User: The target is a 2Fe-2S ferredoxin from Alphaproteobacteria: MVLVSYVADNGTVHEVAASVGISLMEAAAMNDVPGIEGDCGGFCACGTCHCYVDESDAAILPDMHELERATLDFAYDVTERSRLACQIPITEQMDGIRVRLPARQY

The starting antibody Fv is: VH: QVQLQESGPGLVKPSETLSLTCAVSGYSISSLYYLGWIRQPPGKGLEWIGSIYYLGVAVYNPSLKSRVTISVDTSKNQFSLKLSSVTAADTAVYYCAGADSGSSMFDNWGQGTLVTVSS VL: QSVLTQPPSVSAAPGQKVTISCSGSSSNSYIHSVSWYQQLPGTAPKKLIYDNNKRPSGIPDRFSGSKSGTSATLGITGLQTGDEADYYCGTVGFYGIMVFGGGTKLEIK

Here is the predicted structure of the unmutated complex.
């Protein structure tokens, strides 16, 4: 189990104890975290699981694949820190990771 | 009603390229979330070959990736499979399939076409 | 490579119920949206269940699906001789890679 913090746009923090191996999107959905919708069920075909990950954590994330990059073009308010939560498997190195949520997903 | 139909040679010689086309009717392929190819060797299970997503990104089964190309011709409402350097192990029924929702796996399947790799 | 494990076969009598399991390995334990397919002899697969537990229109409610952790289950009640078929689970992994289970042959005895 690792601790993941989802930080809403208004600053509200949703702290979740999550199993290793599931995605950041799945952990949020299982714990009813608002602001990550995942309309395509993790198929990486929509941008509704958009989140931001700080540069300090970038080294512990998997590289962004071509499908993720292309799908992000449809997400709301994309920046250089943007990732799709459905494409990030939770690892033990992520204990205490904070991910920020956009103001909306569409 | 979306309908898919495979076409192509039923016999391919070893070392050659297997080439199949899937014609889509009742729906524009540009409106589908993804299109894919699946095969089934006789008496065996289903094996996903690859998919092409609506953004033009193709993703392939890692075990086949070096030999597979999937492409789309929107003007003909068709998509295709090329599998190079075939051997007898590539003998299978080949299905094309598509999904009209990003939240589900393949919805619509062709009837399948047997491709035999033999001298 | 398939990372979804199904029993090779199950059997039951008409009118009975059966469950078919589908399990991910620990090295590829992500299973998010599970679909189930029925393949009658000589035909293309037909979707029975999508998004873990949803039925397409026209699929009777004696077919059900569930998911818990890295495992998914297809349930079939009121078995009929026409249910004799192969059943496959399928899912999407990371990066759009799709995988099917090895398949389960259902015999009605």
């Amino acid at each position: 189990m690792v601790l993941v913090s989802y930080v809403a746009d208004n600053g509200t923090v949703h702290e979740v104890a999550a199993s290793v191996g599931i995605s950041l999107m799945e952990a949020a959905a299982m714990n009813d975290v608002p602001g990550i919708e995942g309309d395509c069920g993790g198929f990486c075909a929509c941008g509704t699981c958009h989140c931001y990950v700080d540069e300090s954590d970038a080294a512990i994330l998997p590289d962004m694949h071509e499908l993720e990059r292309a799908t992000l073009d449809f997400a709301y308010d994309v920046t250089e820190r943007s990732r799709l939560a459905c494409q990030i498997p939770i690892t033990e190195q992520m204990d205490g990771i904070r991910v920020r949520l956009p103001a909306r997903q569409y | 009603q979306v309908q898919l139909q495979e076409s192509g040679p039923g016999l391919v010689k070893p070392s050659e390229t297997l080439s199949l086309t899937c014609a889509v009717s009742g729906y524009s392929i540009s409106s589908l979330y993804y299109l894919g190819w699946i095969r089934q060797p006789p008496g065996k299970g289903l094996e996903w070959i690859g998919s092409i997503y609506y953004l033009g990104v193709a993703v392939y089964n890692p075990s086949l990736k070096s030999r597979v190309t999937i492409s789309v011709d929107t003007s003909k409402n068709q998509f295709s499979l090329k599998l190079s350097s075939v051997t007898a192990a590539d003998t299978a029924v080949y299905y094309c399939a598509g999904a009209d929702s990003g939240s589900s796996m393949f919805d619509n399947w062709g009837q399948g076409t047997l491709v035999t790799v033999s001298s | 490579q398939s990372v979804l494990t199904q029993p090779p076969s199950v059997s039951a009598a008409p009118g009975q119920k059966v469950t078919i399991s589908c399990s991910g390995s620990s090295s590829n334990s992500y299973i998010h949206s599970v679909s189930w397919y029925q393949q009658l002899p000589g035909t293309a697969p037909k979707k029975l269940i999508y998004d873990n537990n949803k039925r397409p229109s026209g699929i009777p409610d004696r077919f059900s699906g569930s998911k818990s952790g890295t495992s998914a289950t297809l349930g079939i009640t009121g078995l009929q001789t026409g249910d004799e078929a192969d059943y496959y689970c399928g899912t999407v992994g990371f990066y759009g890679i799709m995988v099917f289970g090895g398949g389960t042959k259902l015999e009605i005895k």

Expert: Every structure and outcome here comes from computation, and none reflects a measured affinity.

User: Number each chain sequentially, with H: and L: for the antibody's heavy and light chains and no prefix for the target. What do H:Y53W in CDR-H2 and L:Y30K in CDR-L1 do?

Expert: Predicted binding is weaker, so the starting design remains the current lead. There, H:Y53 rests against L67, and L:Y30 against I22 and S23. The candidate cannot be placed reliably, leaving its contacts and each mutation's share unknown.

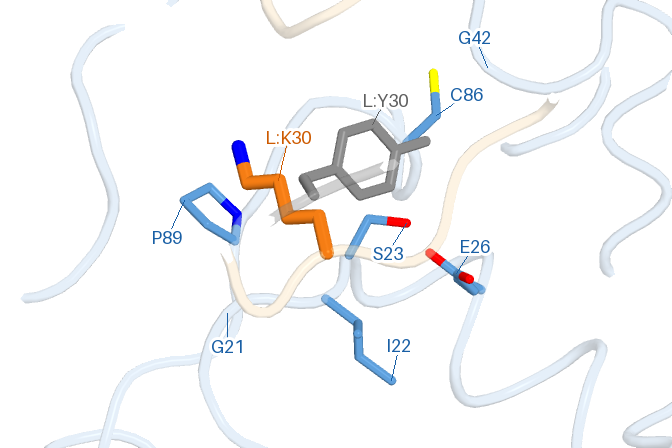
L:Y30K overlaid on the earlier pose near I22 and S23, with the old side chain gray, the new one orange and the target blue. In every panel, a dashed line is a polar contact in that particular model; the discussion ignores those that don't recur across predictions.

User: What about H:V57I in CDR-H2?

Expert: Computed binding goes up, making this the current lead. Isoleucine touches E66 and L67, as valine does, so the benefit may come from adjustments nearby. H:Y54 gains contact with L67 and A70 and a hydrogen bond to T71, while H:L55 leaves A70 and F74.

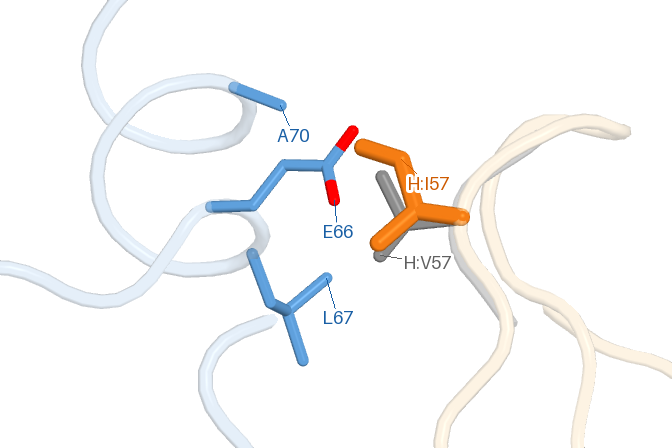
H:V57I beside target E66, L67 and A70.

User: And H:G102E in CDR-H3 with L:F94D in CDR-L3?

Expert: Predicted binding is far weaker. In the current lead, L:F94 lies against S23, C86, Q87 and P89, while H:G102 grazes C40, F43 and A45. No dependable pose emerges, but burying a carboxylate at either site could be costly.

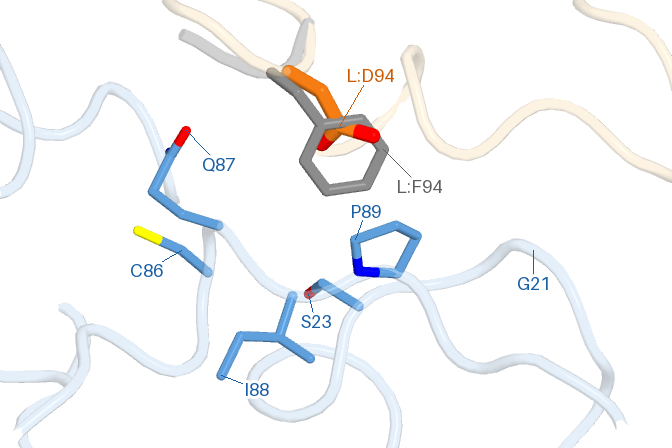
L:F94D overlaid on the earlier pose near target S23, Q87 and P89.

User: How does L:S33G in CDR-L1 fare?

Expert: Computed binding drops sharply. L:S33 sits against G41, their backbones hydrogen-bonded. Glycine could keep that bond in principle, but its flexibility may unsettle the loop in this setting. The candidate's pose is too uncertain to tell.

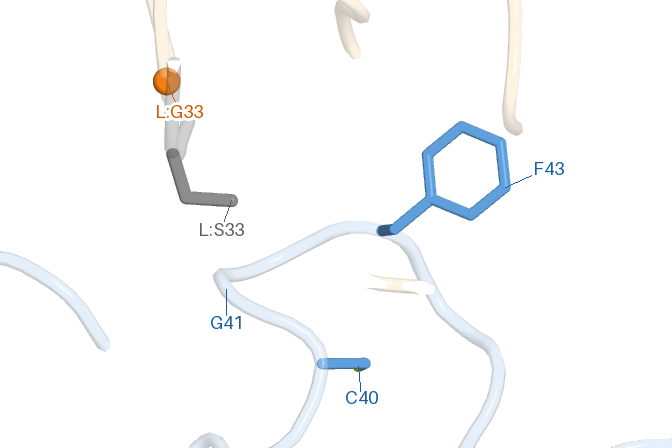
L:S33G with target C40, G41 and F43.

User: What comes of L:N28I in CDR-L1 with L:F94Q?

Expert: Much weaker predicted binding, with no trustworthy pose. L:N28 has no consistent target contact, so suspicion falls on exchanging the ring against Q87 and P89 for a polar amide, though neither mutation is isolated.

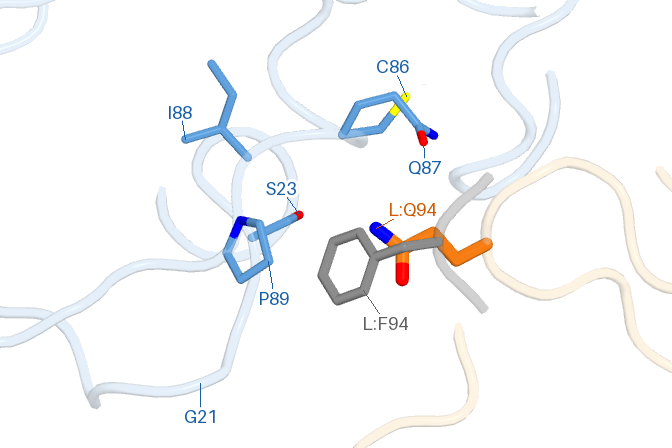
L:F94Q near target S23, Q87 and P89.

User: Consider H:S103M in CDR-H3 and L:H32V in CDR-L1.

Expert: Computed binding goes down. Methionine keeps the C40 contact and adds D39. Valine retains only G41, giving up histidine's contacts with M25 and G42 and its hydrogen bonds to the G42 and C86 backbones. H:Y54 also leaves L67 and A70. These losses plausibly outweigh the gain.

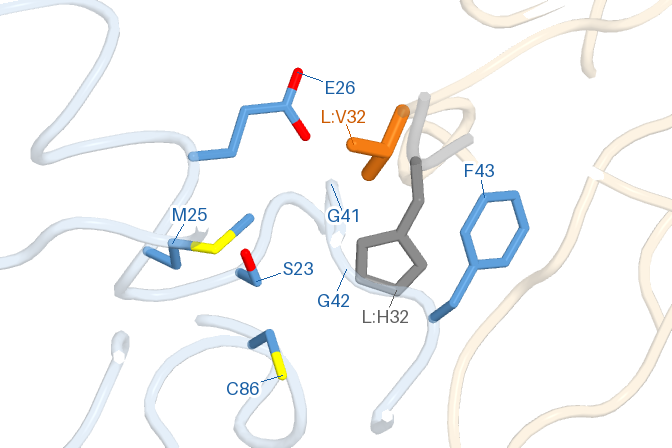
L:H32V among target M25, G41, G42 and C86.

User: What about H:S103R with L:I31Y in CDR-L1, plus L:F94L and L:G96E in CDR-L3?

Expert: This candidate's predicted binding is weaker. H:R103 still meets C40, and L:Y31 only skims the target. L:L94 keeps Q87 and P89 but trades S23 and C86 for P62. L:E96 reaches F43 and C44, hydrogen-bonding to Q87 and the C44 backbone. Meanwhile, H:M105 loses F43 and H:Y54 loses L67 and A70, so the new polar bonds may not repay the lost packing.

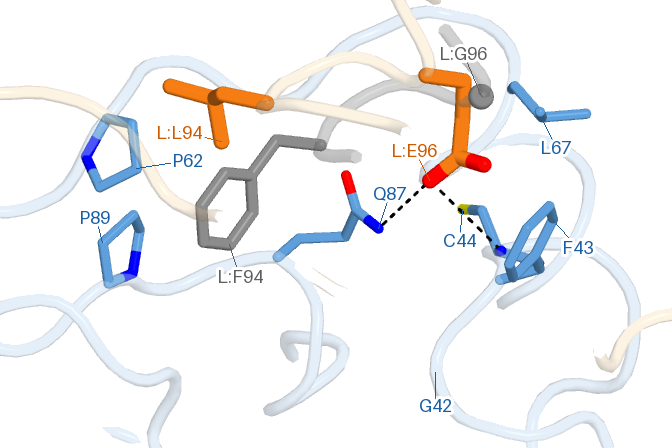
L:F94L and L:G96E near target C44, P62, Q87 and P89.

User: And H:S101A in CDR-H3 with L:H32E, L:S33G and L:G96F?

Expert: Predicted binding is stronger, and all four join H:V57I in the current lead. Where glycine merely brushes L67, L:F96 packs against H65, L67, E68 and Q87. That may offset several apparent costs: L:E32 loses histidine's hydrogen bonds and sits near the likewise negative E26, L:G33 loses the G41 bond, and H:Y54 leaves L67, A70 and T71. H:A101, like the serine, has no stable contact. No single mutation can take credit, but L:S33G, damaging alone, is tolerated in this company.

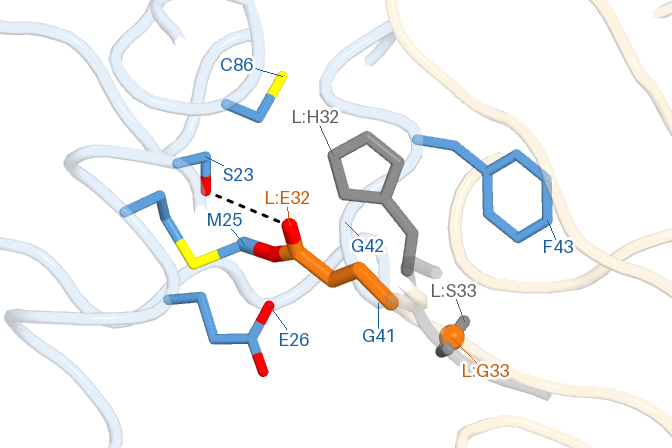
L:H32E and L:S33G beside target M25, E26 and G41.

User: What does H:Y54F in CDR-H2 do?

Expert: Computed binding is essentially unchanged, so tyrosine stays. Phenylalanine turns a glancing contact with F74 into fuller packing. The hydroxyl may matter little here because the current lead already lacks the T71 hydrogen bond.

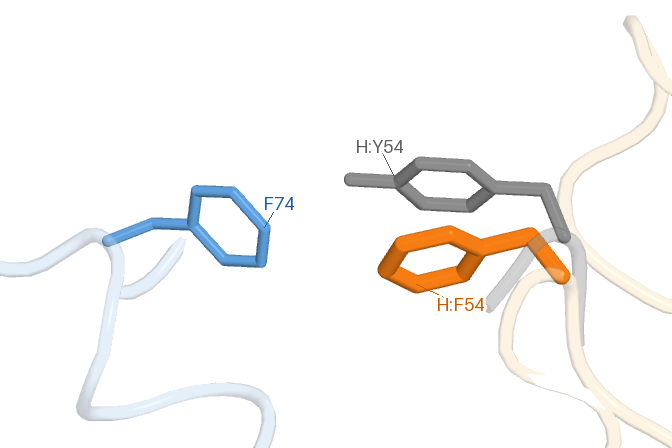
H:Y54F next to target F74.

User: How about H:Y33R in CDR-H1 with H:G102R, L:E32G and L:F96G?

Expert: Computed binding falls. The pose shifts, with H:R33 reaching F74 and hydrogen-bonding to the A45 backbone, while H:R102 just grazes D39. The glycines surrender L:E32's packing against M25 and G42 and L:F96's against H65, L67, E68 and Q87. This fits a useful role for L:F96 without proving it.

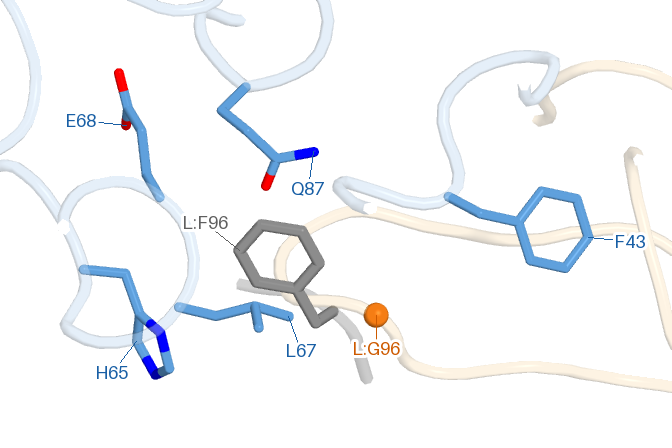
L:F96G near target H65, L67, E68 and Q87.

User: And L:Y95M with L:F96Q, both in CDR-L3?

Expert: Predicted binding is much weaker. L:Y95 normally leans on H65 and makes a backbone hydrogen bond to Q87, and L:F96 touches both residues too. The candidate has no reliable placement, but flexible side chains may cover this patch less well than two broad rings.

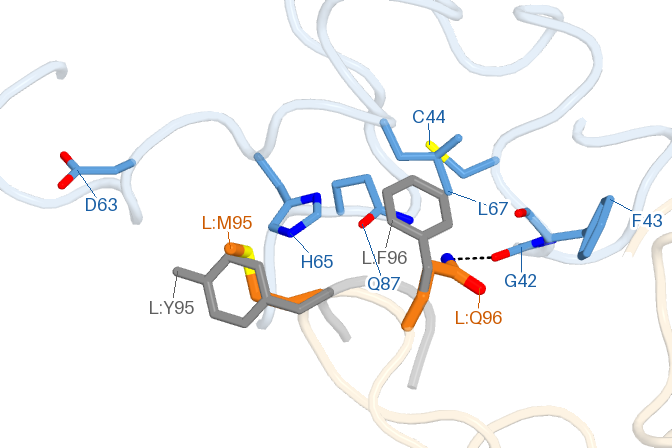
L:Y95M and L:F96Q around target H65, L67 and Q87.

User: What happens with H:Y33S, H:M105D, L:Y30P and L:F94S?

Expert: Computed binding goes down steeply. H:S33 loses tyrosine's faint contacts, and H:D105 in CDR-H3 gives up F43, although H:S104 picks it up. L:P30 loses S23 and scarcely reaches E26, while L:S94 only brushes Q87 and P89. Removing so much nonpolar surface is the likely cause.

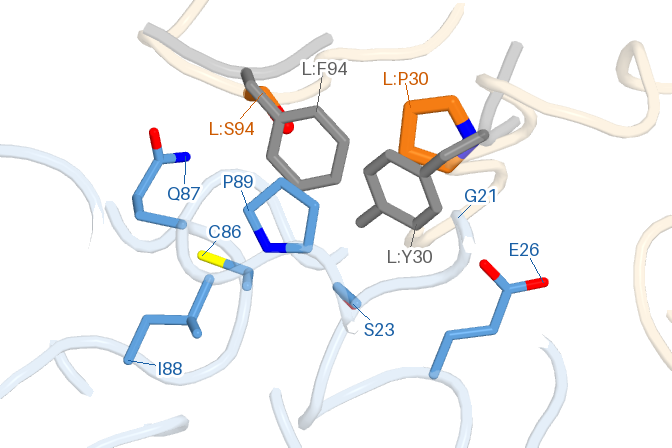
L:F94S and L:Y30P near target S23, E26, Q87 and P89.

User: What about H:Y53I and H:Y54L?

Expert: The pair weakens predicted binding. Isoleucine preserves the L67 contact, but leucine loses even the light touch on F74. Hydrophobicity alone seems insufficient here, and the rings' shape or reach may matter.

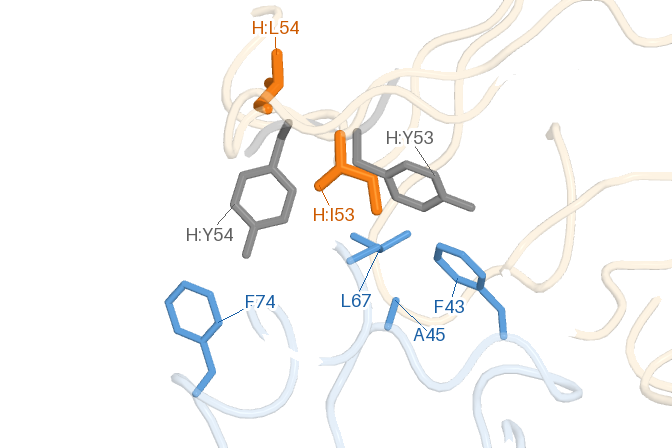
H:Y53I and H:Y54L with target F43, L67 and F74.

User: How does L:F94W fare?

Expert: Predicted binding is far weaker. Tryptophan keeps S23, Q87 and P89 and adds I88, so the contacts do not explain the drop. As a lone mutation, it suggests that this site is particular about ring size or shape.

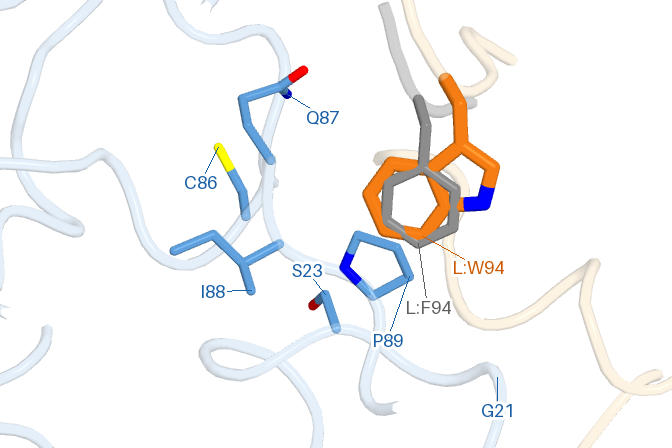
L:F94W beside target S23, Q87, I88 and P89.

User: Consider H:Y34F in CDR-H1, H:S104P in CDR-H3, L:G33A and L:F96W.

Expert: Computed binding stays about level, and the current lead is kept. L:A33 restores the backbone bond to G41, L:W96 covers the same residues as phenylalanine, and H:Y54 regains L67, A70 and T71. H:F34 and H:P104 lose faint contacts with F43. Gains and costs may cancel.

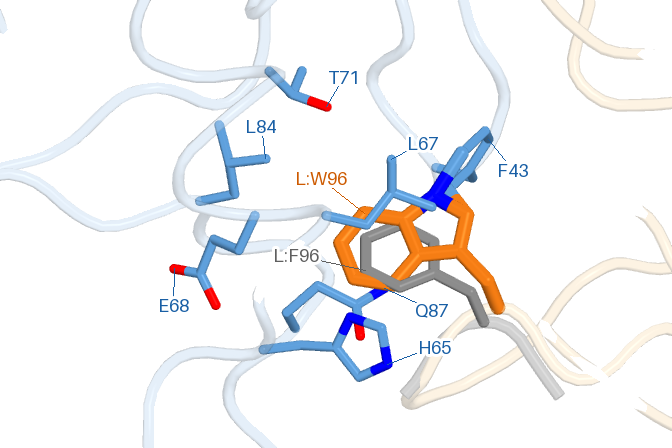
L:F96W among target H65, L67, E68 and Q87.

User: And H:Y53N with H:G102M?

Expert: Computed binding declines. Asparagine still touches L67, but a small amide is probably a poorer partner for leucine than a ring. Methionine finds no lasting contact where glycine skims C40 and F43. Either mutation could be responsible.

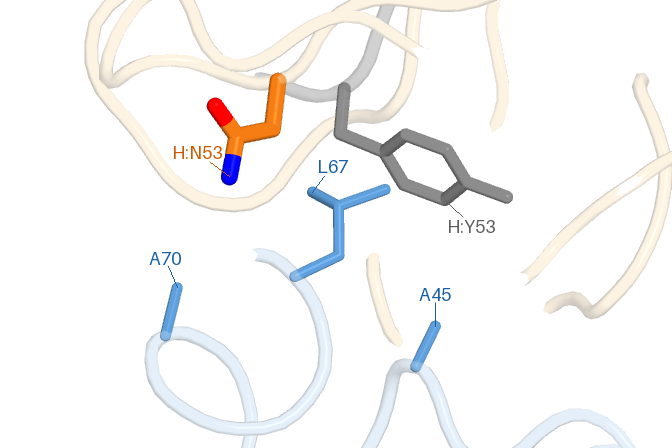
H:Y53N near target A45, L67 and A70.

User: What do H:Y33V and H:Y34L in CDR-H1 do?

Expert: Predicted binding is stronger, and both enter the current lead. Whereas H:Y33 hardly reaches A45 and C46, valine packs against F43. H:L34 only grazes F43, as its predecessor does. H:S104 also gains F43, and H:Y54 recovers L67 and A70. The smaller side chains may let the heavy-chain loops settle closer.

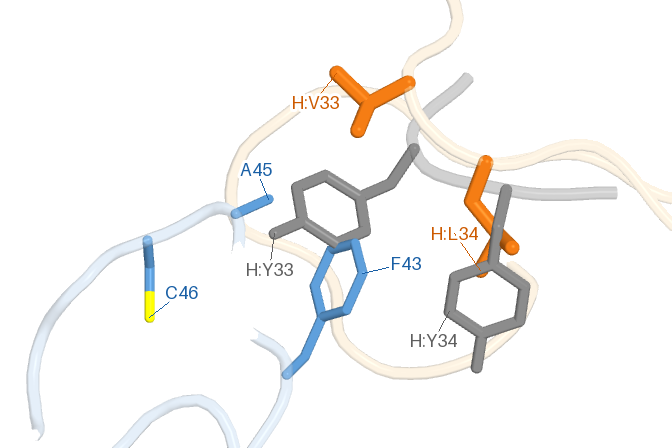
H:Y33V and H:Y34L with target F43, A45 and C46.

User: Which design comes out best overall?

Expert: The one carrying H:Y33V, H:Y34L, H:V57I, H:S101A, L:H32E, L:S33G and L:G96F. Its predicted binding is far stronger than the starting design's, with moderate confidence in the modelled interface.

Its sequence is: VH: QVQLQESGPGLVKPSETLSLTCAVSGYSISSLVLLGWIRQPPGKGLEWIGSIYYLGIAVYNPSLKSRVTISVDTSKNQFSLKLSSVTAADTAVYYCAGADAGSSMFDNWGQGTLVTVSS VL: QSVLTQPPSVSAAPGQKVTISCSGSSSNSYIEGVSWYQQLPGTAPKKLIYDNNKRPSGIPDRFSGSKSGTSATLGITGLQTGDEADYYCGTVGFYFIMVFGGGTKLEIK

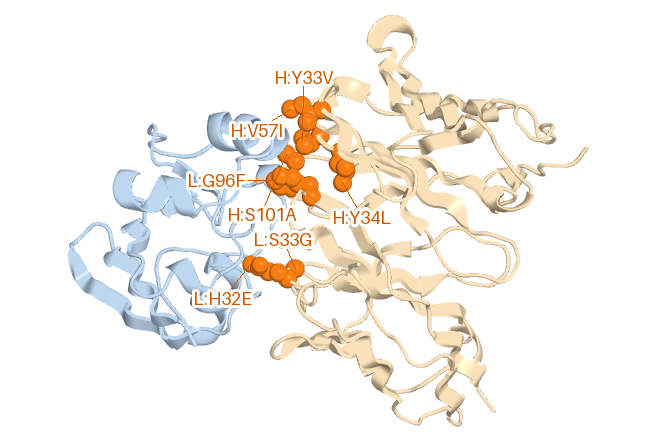
The final complex, with the target pale blue, the binder pale orange and the mutated side chains as orange spheres.

User: What does this target want from a binder?

Expert: The predictions favor an aromatic CDR-L3: L:F94 against S23, Q87 and P89, L:Y95 against H65, and L:F96 across H65, L67, E68 and Q87. In CDR-H2, they favor rings at H:53 and H:54 and isoleucine at H:57, covering the helical stretch from E66 to F74. Near F43, the aliphatic pair H:V33 and H:L34 is preferred to two tyrosines.

Polar contacts complete the modelled interface. L:K54 and L:K67 form salt bridges with D39 and E26, respectively, the L:G93 and L:Y95 backbones bond to Q87, and H:S104 bonds to the C40 backbone.

The clearest thing to avoid is replacing L:F94, even with tryptophan. Replacing H:Y53, enlarging H:G102 or removing the ring at L:96 also accompanies weaker predicted binding, though always alongside other mutations. L:S33G is disfavored alone and needs to be judged together with its neighbors.